Designing a minibinder against a Lactobacillus transcriptional regulator

The site on this Lactobacillus transcriptional regulator posed a mixed chemical problem. Its helices and a connecting loop set greasy side chains among amides and charges, so a binder had to cover nonpolar surface without stranding the polar groups beside it. All structures and binding outcomes here were computed, and none was measured in an assay.

Target sequence: MKRAVFLHIESILRGYPRMNDYIKQRLNNKYYSLDDDKAISVLIEQQMVVKNCLVNSTEEDQQLIDSLYFHHDPNKTIDGVAMDLNISRSSLFYKRNKFMEAIRRGLGW

Starting binder, 92 residues: NEEDDEGAKVYIFKVGDKEIPIRIRRDGDKYKLRADDDEVEVYINDQLVDALYNANLWLLYQALEKGIITPEEYEELKKQALEVAKEVEAEQ

This is the structural model for those sequences.
């Protein structure tokens, strides 16, 4: 996966917990535009892909993604996350990268 | 379409044997849309059909999130979401 694509998917995952708020805010806009329309369509598609990838994952993998992106502790290192989940650093990267590839395929990138 | 006790028109989205009611009421310069316990507001604007369509899609996606409908049923309901948005705009 190209680095630019990887970073973009990370941004999507970091925003996922707030996507409903983003969508509602854009709909509740007196000056609703074609840009708002396109942004909402993209956000709904991204929500659906992320949700679908999560429900197709194990509870352990869901906990990993939650710790890395949804409830990320900025004071916790990758090694700290791996330790909390009782997995190796290499297993963490393998599981994360596998999930990121599922997202990329779901988005058609 | 039947109105509820608050004056909202009830639009029944149908797929298979399932019915998903979306209640749409005009409140001044806004439409208020509700399905189940989810609510969203849309300002009346120059892109109203597009905005109402996306509001309907968002409410249907909440039904998908809750497991009320499947992904296949969601995709099928998109056609009705657009038709309802056009009907609402035509009635204003």
């Amino acid at each position: 996966m190209k680095r630019a694509v990887f970073l973009h998917i990370e941004s999507i995952l970091r925003g996922y917990p707030r996507m409903n708020d983003y969508i509602k805010q854009r709909l509740n806009n007196k000056y609703y535009s074609l840009d708002d329309d396109k942004a909402i369509s993209v956000l709904i598609e991204q929500q659906m892909v992320v949700k679908n990838c999560l429900v197709n994952s194990t509870e352990e993998d869901q906990q990993l993604i939650d710790s890395l992106y949804f409830h990320h502790d900025p004071n916790k290192t990758i090694d700290g996350v791996a330790m909390d989940l009782n997995i190796s650093r290499s297993s963490l990267f393998y599981k994360r990268n596998k999930f990121m590839e599922a997202i990329r395929r779901g988005l058609g990138w | 379409n039947e109105e509820d006790d608050e004056g909202a028109k009830v639009y029944i989205f149908k797929v298979g044997d399932k019915e998903i009611p979306i209640r749409i009421r005009r409140d001044g310069d806004k439409y208020k849309l509700r399905a189940d316990d989810d609510e969203v507001e849309v300002y009346i604007n120059d892109q109203l059909v597009d905005a109402l369509y996306n509001a309907n899609l968002w409410l249907l996606y909440q039904a998908l999130e809750k497991g009320i409908i499947t992904p296949e049923e969601y995709e099928e309901l998109k056609k009705q979401a657009l038709e309802v948005a056009k009907e609402v705009e035509a009635e204003q």

The binder met the site mainly with its first helix and fourth strand. Each design made several swaps in the baseline, meaning the best binder so far. Residues belong to the binder unless marked as the target's.

Design 1. N54R and L57E in the first helix, with E75I in the second, made a far poorer predicted binder. N54 had hydrogen-bonded to target Y32 and D37, while L57 had grazed target I44 and E75 target M48. The model could not place the variant reliably, so its contacts were unknown. A long arginine and a new charge beside nonpolar surface were both plausible liabilities.

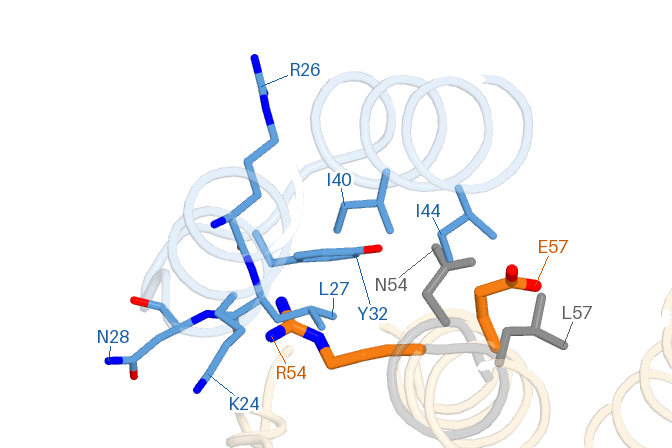
N54R and L57E, overlaid on the earlier pose near target Y32, I40 and I44, with old side chains gray, new ones orange and target residues blue. Each close-up shows one of several predicted models, with close polar atoms joined by dashes; some don't hold up in repeat predictions, and the text doesn't count them.

Design 2. With E39R, A55E and L64A, predicted binding was greatly reduced, and no dependable pose emerged. E39, on the fourth strand, had bonded to target K24 through its backbone, which arginine could in principle also do. A55 had rested on target L27, and L64 had brushed target M48. Pressing a carboxylate against leucine may have been the costliest change.

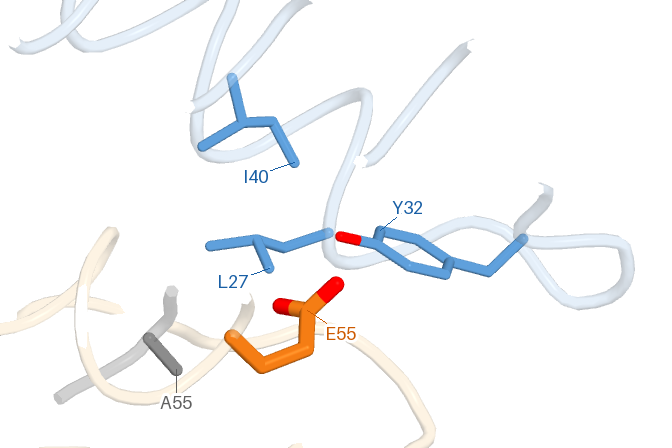
A55E, overlaid on the earlier pose beside target L27, Y32 and I40.

Design 3. D36G and Y61F were computed to be strongly favorable, and this became the baseline. Loop position 36 made no lasting target contact either way. In the first helix, Y61 had bonded to the backbone of target Q47 and lain against target Q47 and M48. F61 gave up that bond but also reached target N20 and K51. N54 and L57 settled onto target I44, and W58 switched its bond to the backbone of target N20. Removing the hydroxyl probably let the helix seat more snugly, although the glycine could have contributed.

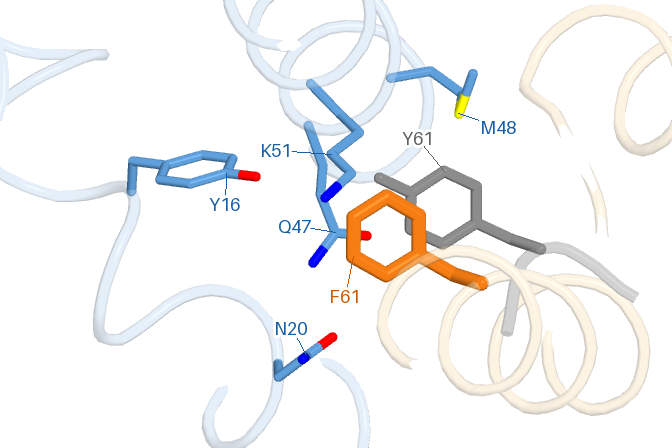
Y61F among target Y16, N20, Q47, M48 and K51.

Design 4. After L64A and E65Y, both in the first helix, the modelled interface deteriorated sharply. L64 had covered target M48 and K51, whereas alanine scarcely reached the methionine. E65 had formed a hydrogen bond to target Y16 and a salt bridge to target K51; tyrosine kept the former but had no charge for the latter. The packing on target I44 also disappeared, suggesting that the damage spread along the helix.

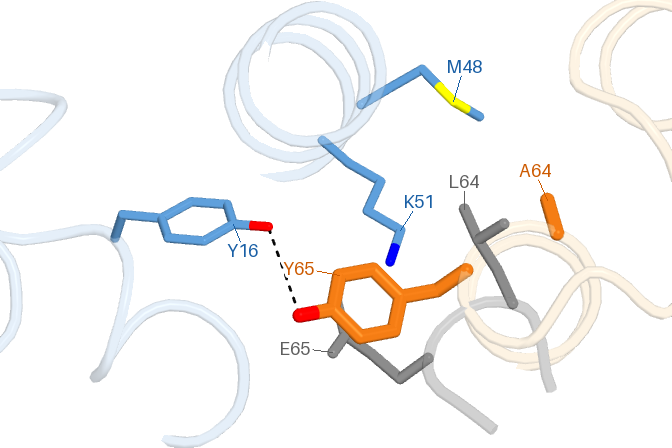
E65Y and L64A beside target Y16, M48 and K51.

Design 5. Y43H and E75D left predicted binding essentially unchanged, and the baseline stayed. On the fourth strand, Y43 had lain along target loop residues N28, N29 and K30. Histidine still touched target K30 and bonded to the backbone of target N28, perhaps an even trade of packing for polar contact. Position 75 lost only a glancing touch on target M48.

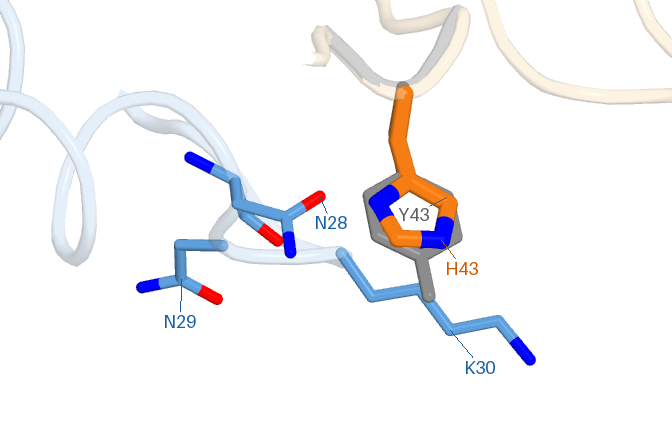
Y43H against target N28, N29 and K30.

Design 6. F61Y with Q62L was much less likely to bind, by the model, which found no trustworthy pose. The first swap returned the hydroxyl to a ring nestled among target N20, Q47, M48 and K51. The second replaced an amide bonded to target N20 with a side chain incapable of hydrogen bonding. Either could have unsettled this stretch of helix.

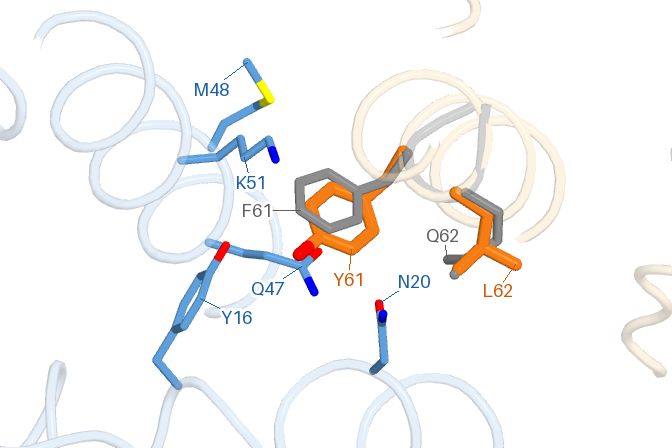
F61Y and Q62L, overlaid on the earlier pose near target N20, Q47, M48 and K51.

Design 7. W58R, F61M and E65D were computed to be highly unfavorable, leaving the complex without a reliable geometry. W58 had spread across target I23 and K24 and bonded to the backbone of target N20. Arginine there would bring positive charge near a lysine. Methionine also removed the ring at 61, and aspartate shortened the reach toward target Y16 and K51, so no single cause could be assigned.

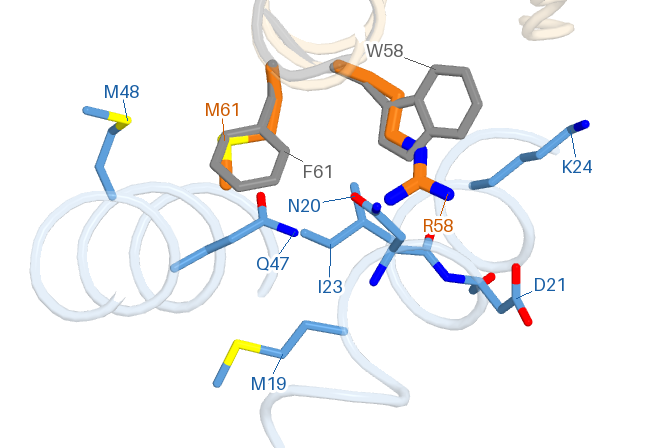
F61M and W58R, overlaid on the earlier pose near target N20, I23, K24 and M48.

Design 8. N45M and E65S reduced predicted binding by a wide margin. In the loop after the fourth strand, methionine leaned on target Y32 just as asparagine had. Serine, however, lost the hydrogen bond to target Y16 and the salt bridge to target K51, and N54 and L57 came away from target I44. The contacts pointed to the short, neutral serine as the likelier cause.

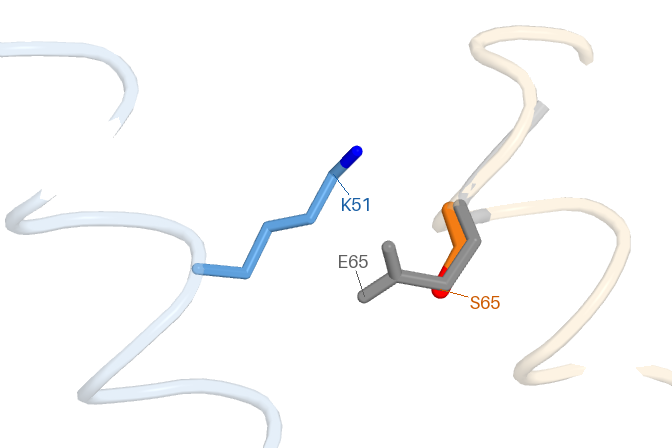
E65S beside target K51, with the old binder overlaid on the new pose.

Design 9. E41D and Q62I gave a much poorer predicted binder with no credible pose. E41, on the fourth strand, had only skimmed target L27 and N28, whereas Q62 had hydrogen-bonded to target N20. Like leucine in design 6, isoleucine could not supply that bond. This suggested a need for a polar group at 62, though neither replacement was tested alone.

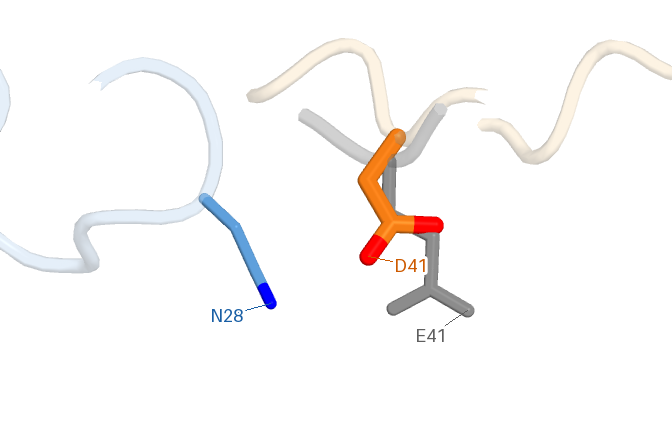
E41D, overlaid on the earlier pose near target N28.

Design 10. With D50S and F61Y, the modelled interface deteriorated greatly. D50, in the first helix, had sat close to the like charge of target D37, and serine replaced that repulsion with a hydrogen bond. Y61, however, touched target Q47 and M48 without reaching target N20 or K51, and the packing on target I44 was lost. The tyrosine apparently outweighed any local relief at 50.

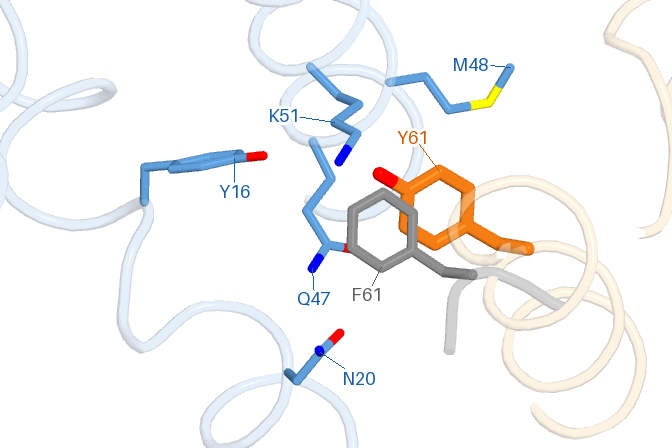
F61Y among target Y16, N20, Q47, M48 and K51.

Design 11. The combination of Q47E, F61I and E65D was far less likely to bind, by the model. Binder loop position 47 stayed against target Y32. I61 touched target I44, Q47, M48 and K51 but missed target N20, while D65 kept the salt bridge to target K51 and lost the bond to target Y16. P71 also left target V55. Preserving greasiness and charge seemed insufficient without the right shape and reach.

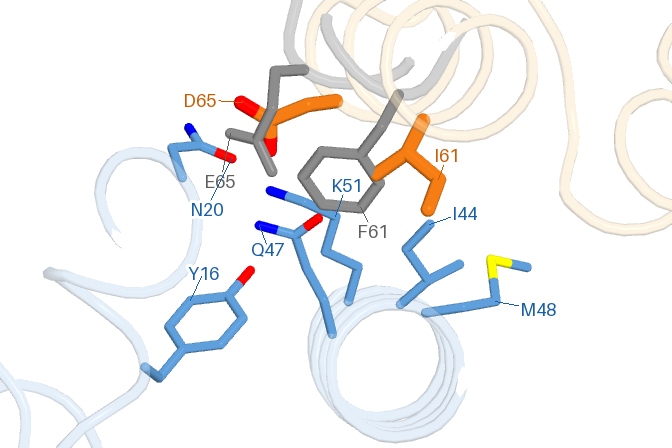
F61I and E65D near target Y16, N20, I44, M48 and K51.

Design 12. D50A, L64F and E65W were computed to be very unfavorable. Alanine removed the acid beside target D37 but hardly touched anything. F64 added target N52 to its neighbors, and W65 lay against target Y16 and K51 with neither the hydrogen bond nor the salt bridge. The packing on target I44 went too. Extra aromatic surface appeared a poor substitute for matched polar partners.

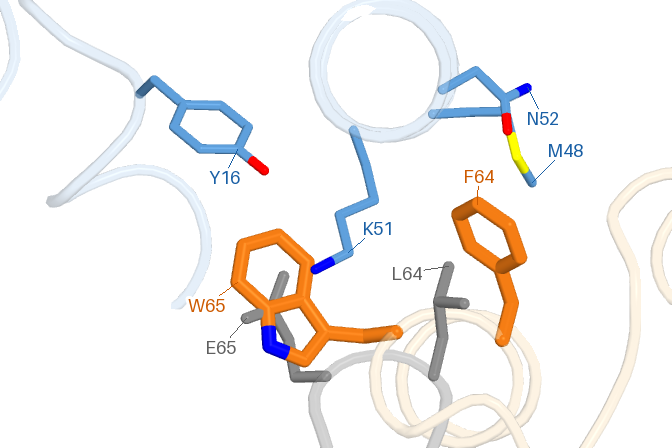
L64F and E65W beside target Y16, M48, K51 and N52.

Design 13. Predicted binding was reduced by E41M, A55S and Y74L. M41 still only skimmed target L27 and N28, S55 remained at the fringe of target L27, and L74, in the second helix, touched target M48 as tyrosine had. The one loss was indirect, as L64 no longer packed against target M48. These small differences did not clearly explain the decline.

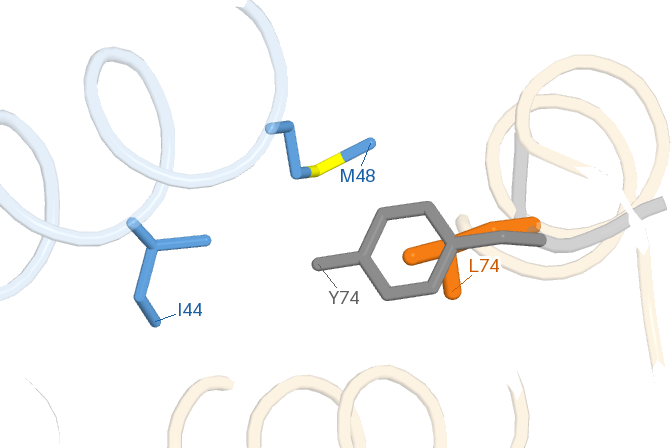
Y74L near target I44 and M48.

Design 14. D50H, E76K and L82E produced a better predicted binder, which became the baseline. Histidine removed the negative charge next to target D37 and packed against both it and target L34. N45 exchanged its packing on target Y32 for hydrogen bonds to the backbone of target K30 and Y32, and N54 gained a bond to target S41. Positions 76 and 82, in the second helix, made no steady contact with the target. Histidine was thus the likeliest contributor, though it was not isolated.

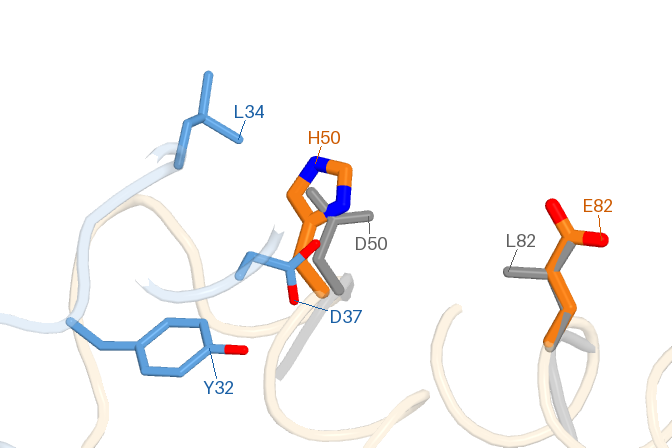
D50H and L82E, with target Y32, L34 and D37.

Design 15. F61Y and E82L were computed to be strongly unfavorable. Position 82 stayed clear of the target, while Y61 again failed to reach target N20 and K51. N54 lifted off target I44, and N45 lost its bonds to the target's backbone. Every return to tyrosine had now accompanied a large decline, each time with a different companion swap, strengthening the inference that the hydroxyl fitted poorly.

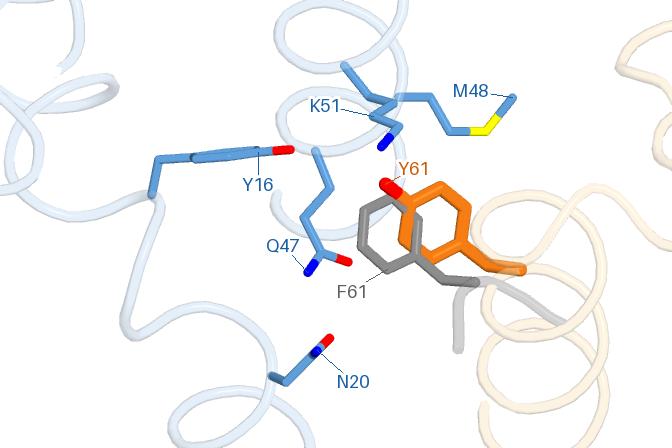
F61Y with target Y16, N20, Q47, M48 and K51.

Design 16. N45E, L57R and P71W made the modelled interface deteriorate severely. E45 merely touched target K30, as expected of a carboxylate that cannot donate to backbone carbonyls. R57 stayed on target I44 and bonded to target S41, but N54 lost its hold on that isoleucine. In the second helix, P71 had fitted against target M48, N52 and V55, and tryptophan missed the valine. Any of these could have mattered.

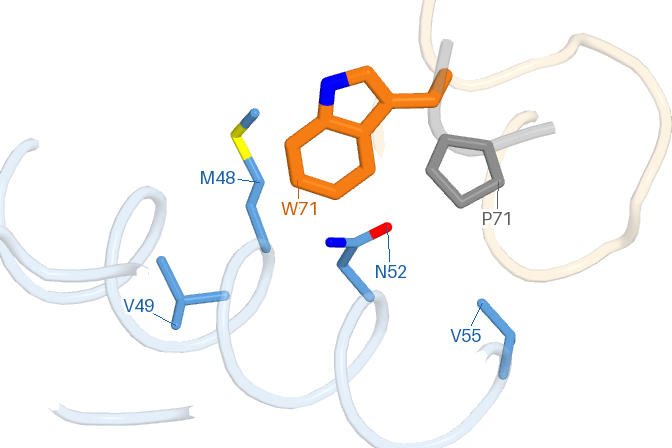
P71W beside target M48, V49, N52 and V55.

Design 17. With A51V and Y74A, predicted binding was about the same, so the baseline was retained. In the first helix, valine kept alanine's contact with target Y32 and added target L27, which W58 now also reached. A74 still touched target M48, suggesting that the ring was dispensable. N45 lost its bonds to the target's backbone and P71 left target M48, so gains and losses may have cancelled.

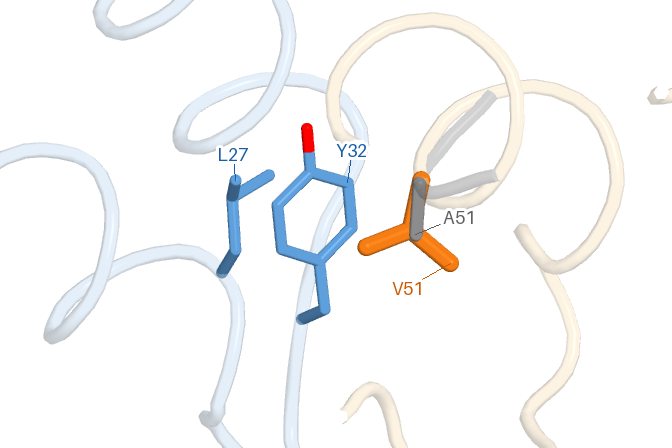
A51V beside target L27 and Y32.

Design 18. N45I, A51N and L57M yielded a far poorer predicted binder. I45 rested on target Y32 without the hydrogen bonds, N51 put an amide against the same ring, and M57 lost steady contact with target I44. Binder Q47 also left target S33. Since design 17 had shed the N45 bonds without a net penalty, the uncovered target I44 or the polarity at 51 probably played a part.

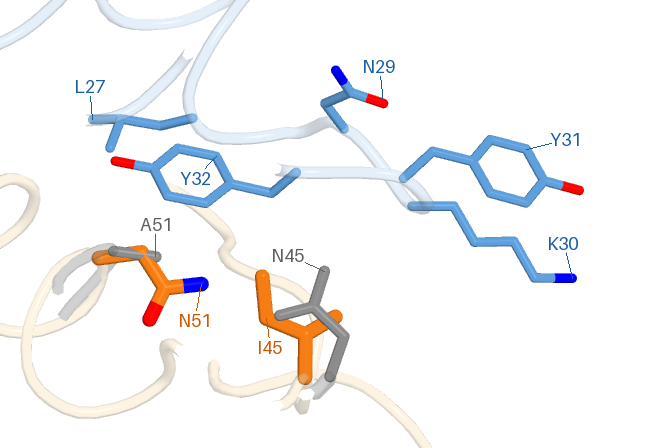
N45I and A51N near target L27, K30 and Y32.

Design 19. N45R and L57F left the binder much less likely to bind, by the model. Arginine bonded to the backbone of target L27 in place of target K30 and Y32, and leaned on the tyrosine ring. F57 still touched target I44, but F61 lost target M48, E65 packed less closely on target K51, and binder Q47 left target S33. The larger side chains may have nudged the helix out of position.

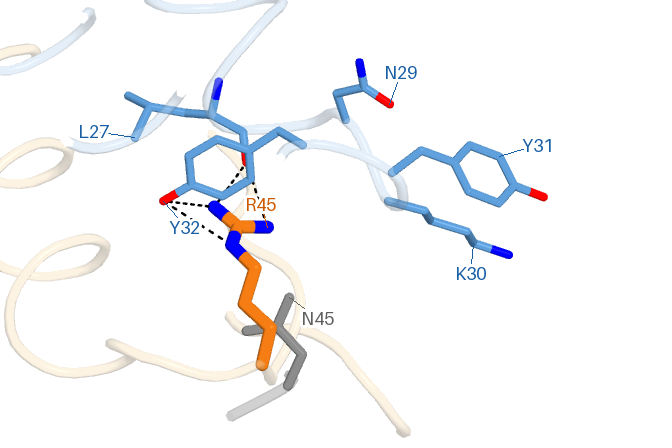
N45R near target L27, K30 and Y32.

The best design overall was design 14, a far better predicted binder than the start. It carried D36G and Y61F from design 3, together with D50H, E76K and L82E.

Final sequence: NEEDDEGAKVYIFKVGDKEIPIRIRRDGDKYKLRAGDDEVEVYINDQLVHALYNANLWLLFQALEKGIITPEEYEKLKKQAEEVAKEVEAEQ

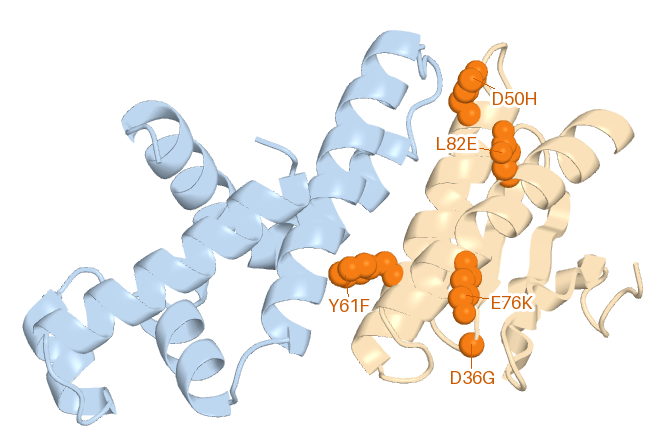
The whole final complex, with the target pale blue, the binder pale orange and side chains that differ from the start as orange spheres.

The predictions favored an interface carried by the binder's first helix, although grouped swaps made each preference an inference. The best-supported choice was phenylalanine at 61, reaching target N20, Q47, M48 and K51. Around it, the model favored leucine at 57 on target I44, tryptophan at 58 over target I23 and K24, and leucine at 64 on target M48 and K51.

The favored polar residues had specific partners: glutamate at 65 for target Y16 and K51, glutamine at 62 for target N20, and asparagine at 54 for target Y32, D37 and S41. Histidine at 50 appeared to suit target L34 and D37, and asparagine at 45 the backbone of the target's loop. Position 51 accepted a small nonpolar residue, while histidine at 43 and alanine at 74 appeared in designs with unchanged predicted binding.

The predictions argued against tyrosine or a nonaromatic residue at 61, a shorter or uncharged residue at 65, and a greasy one at 62. They also discouraged added bulk or charge at 57 and, more tentatively, an acid facing target D37 or L27.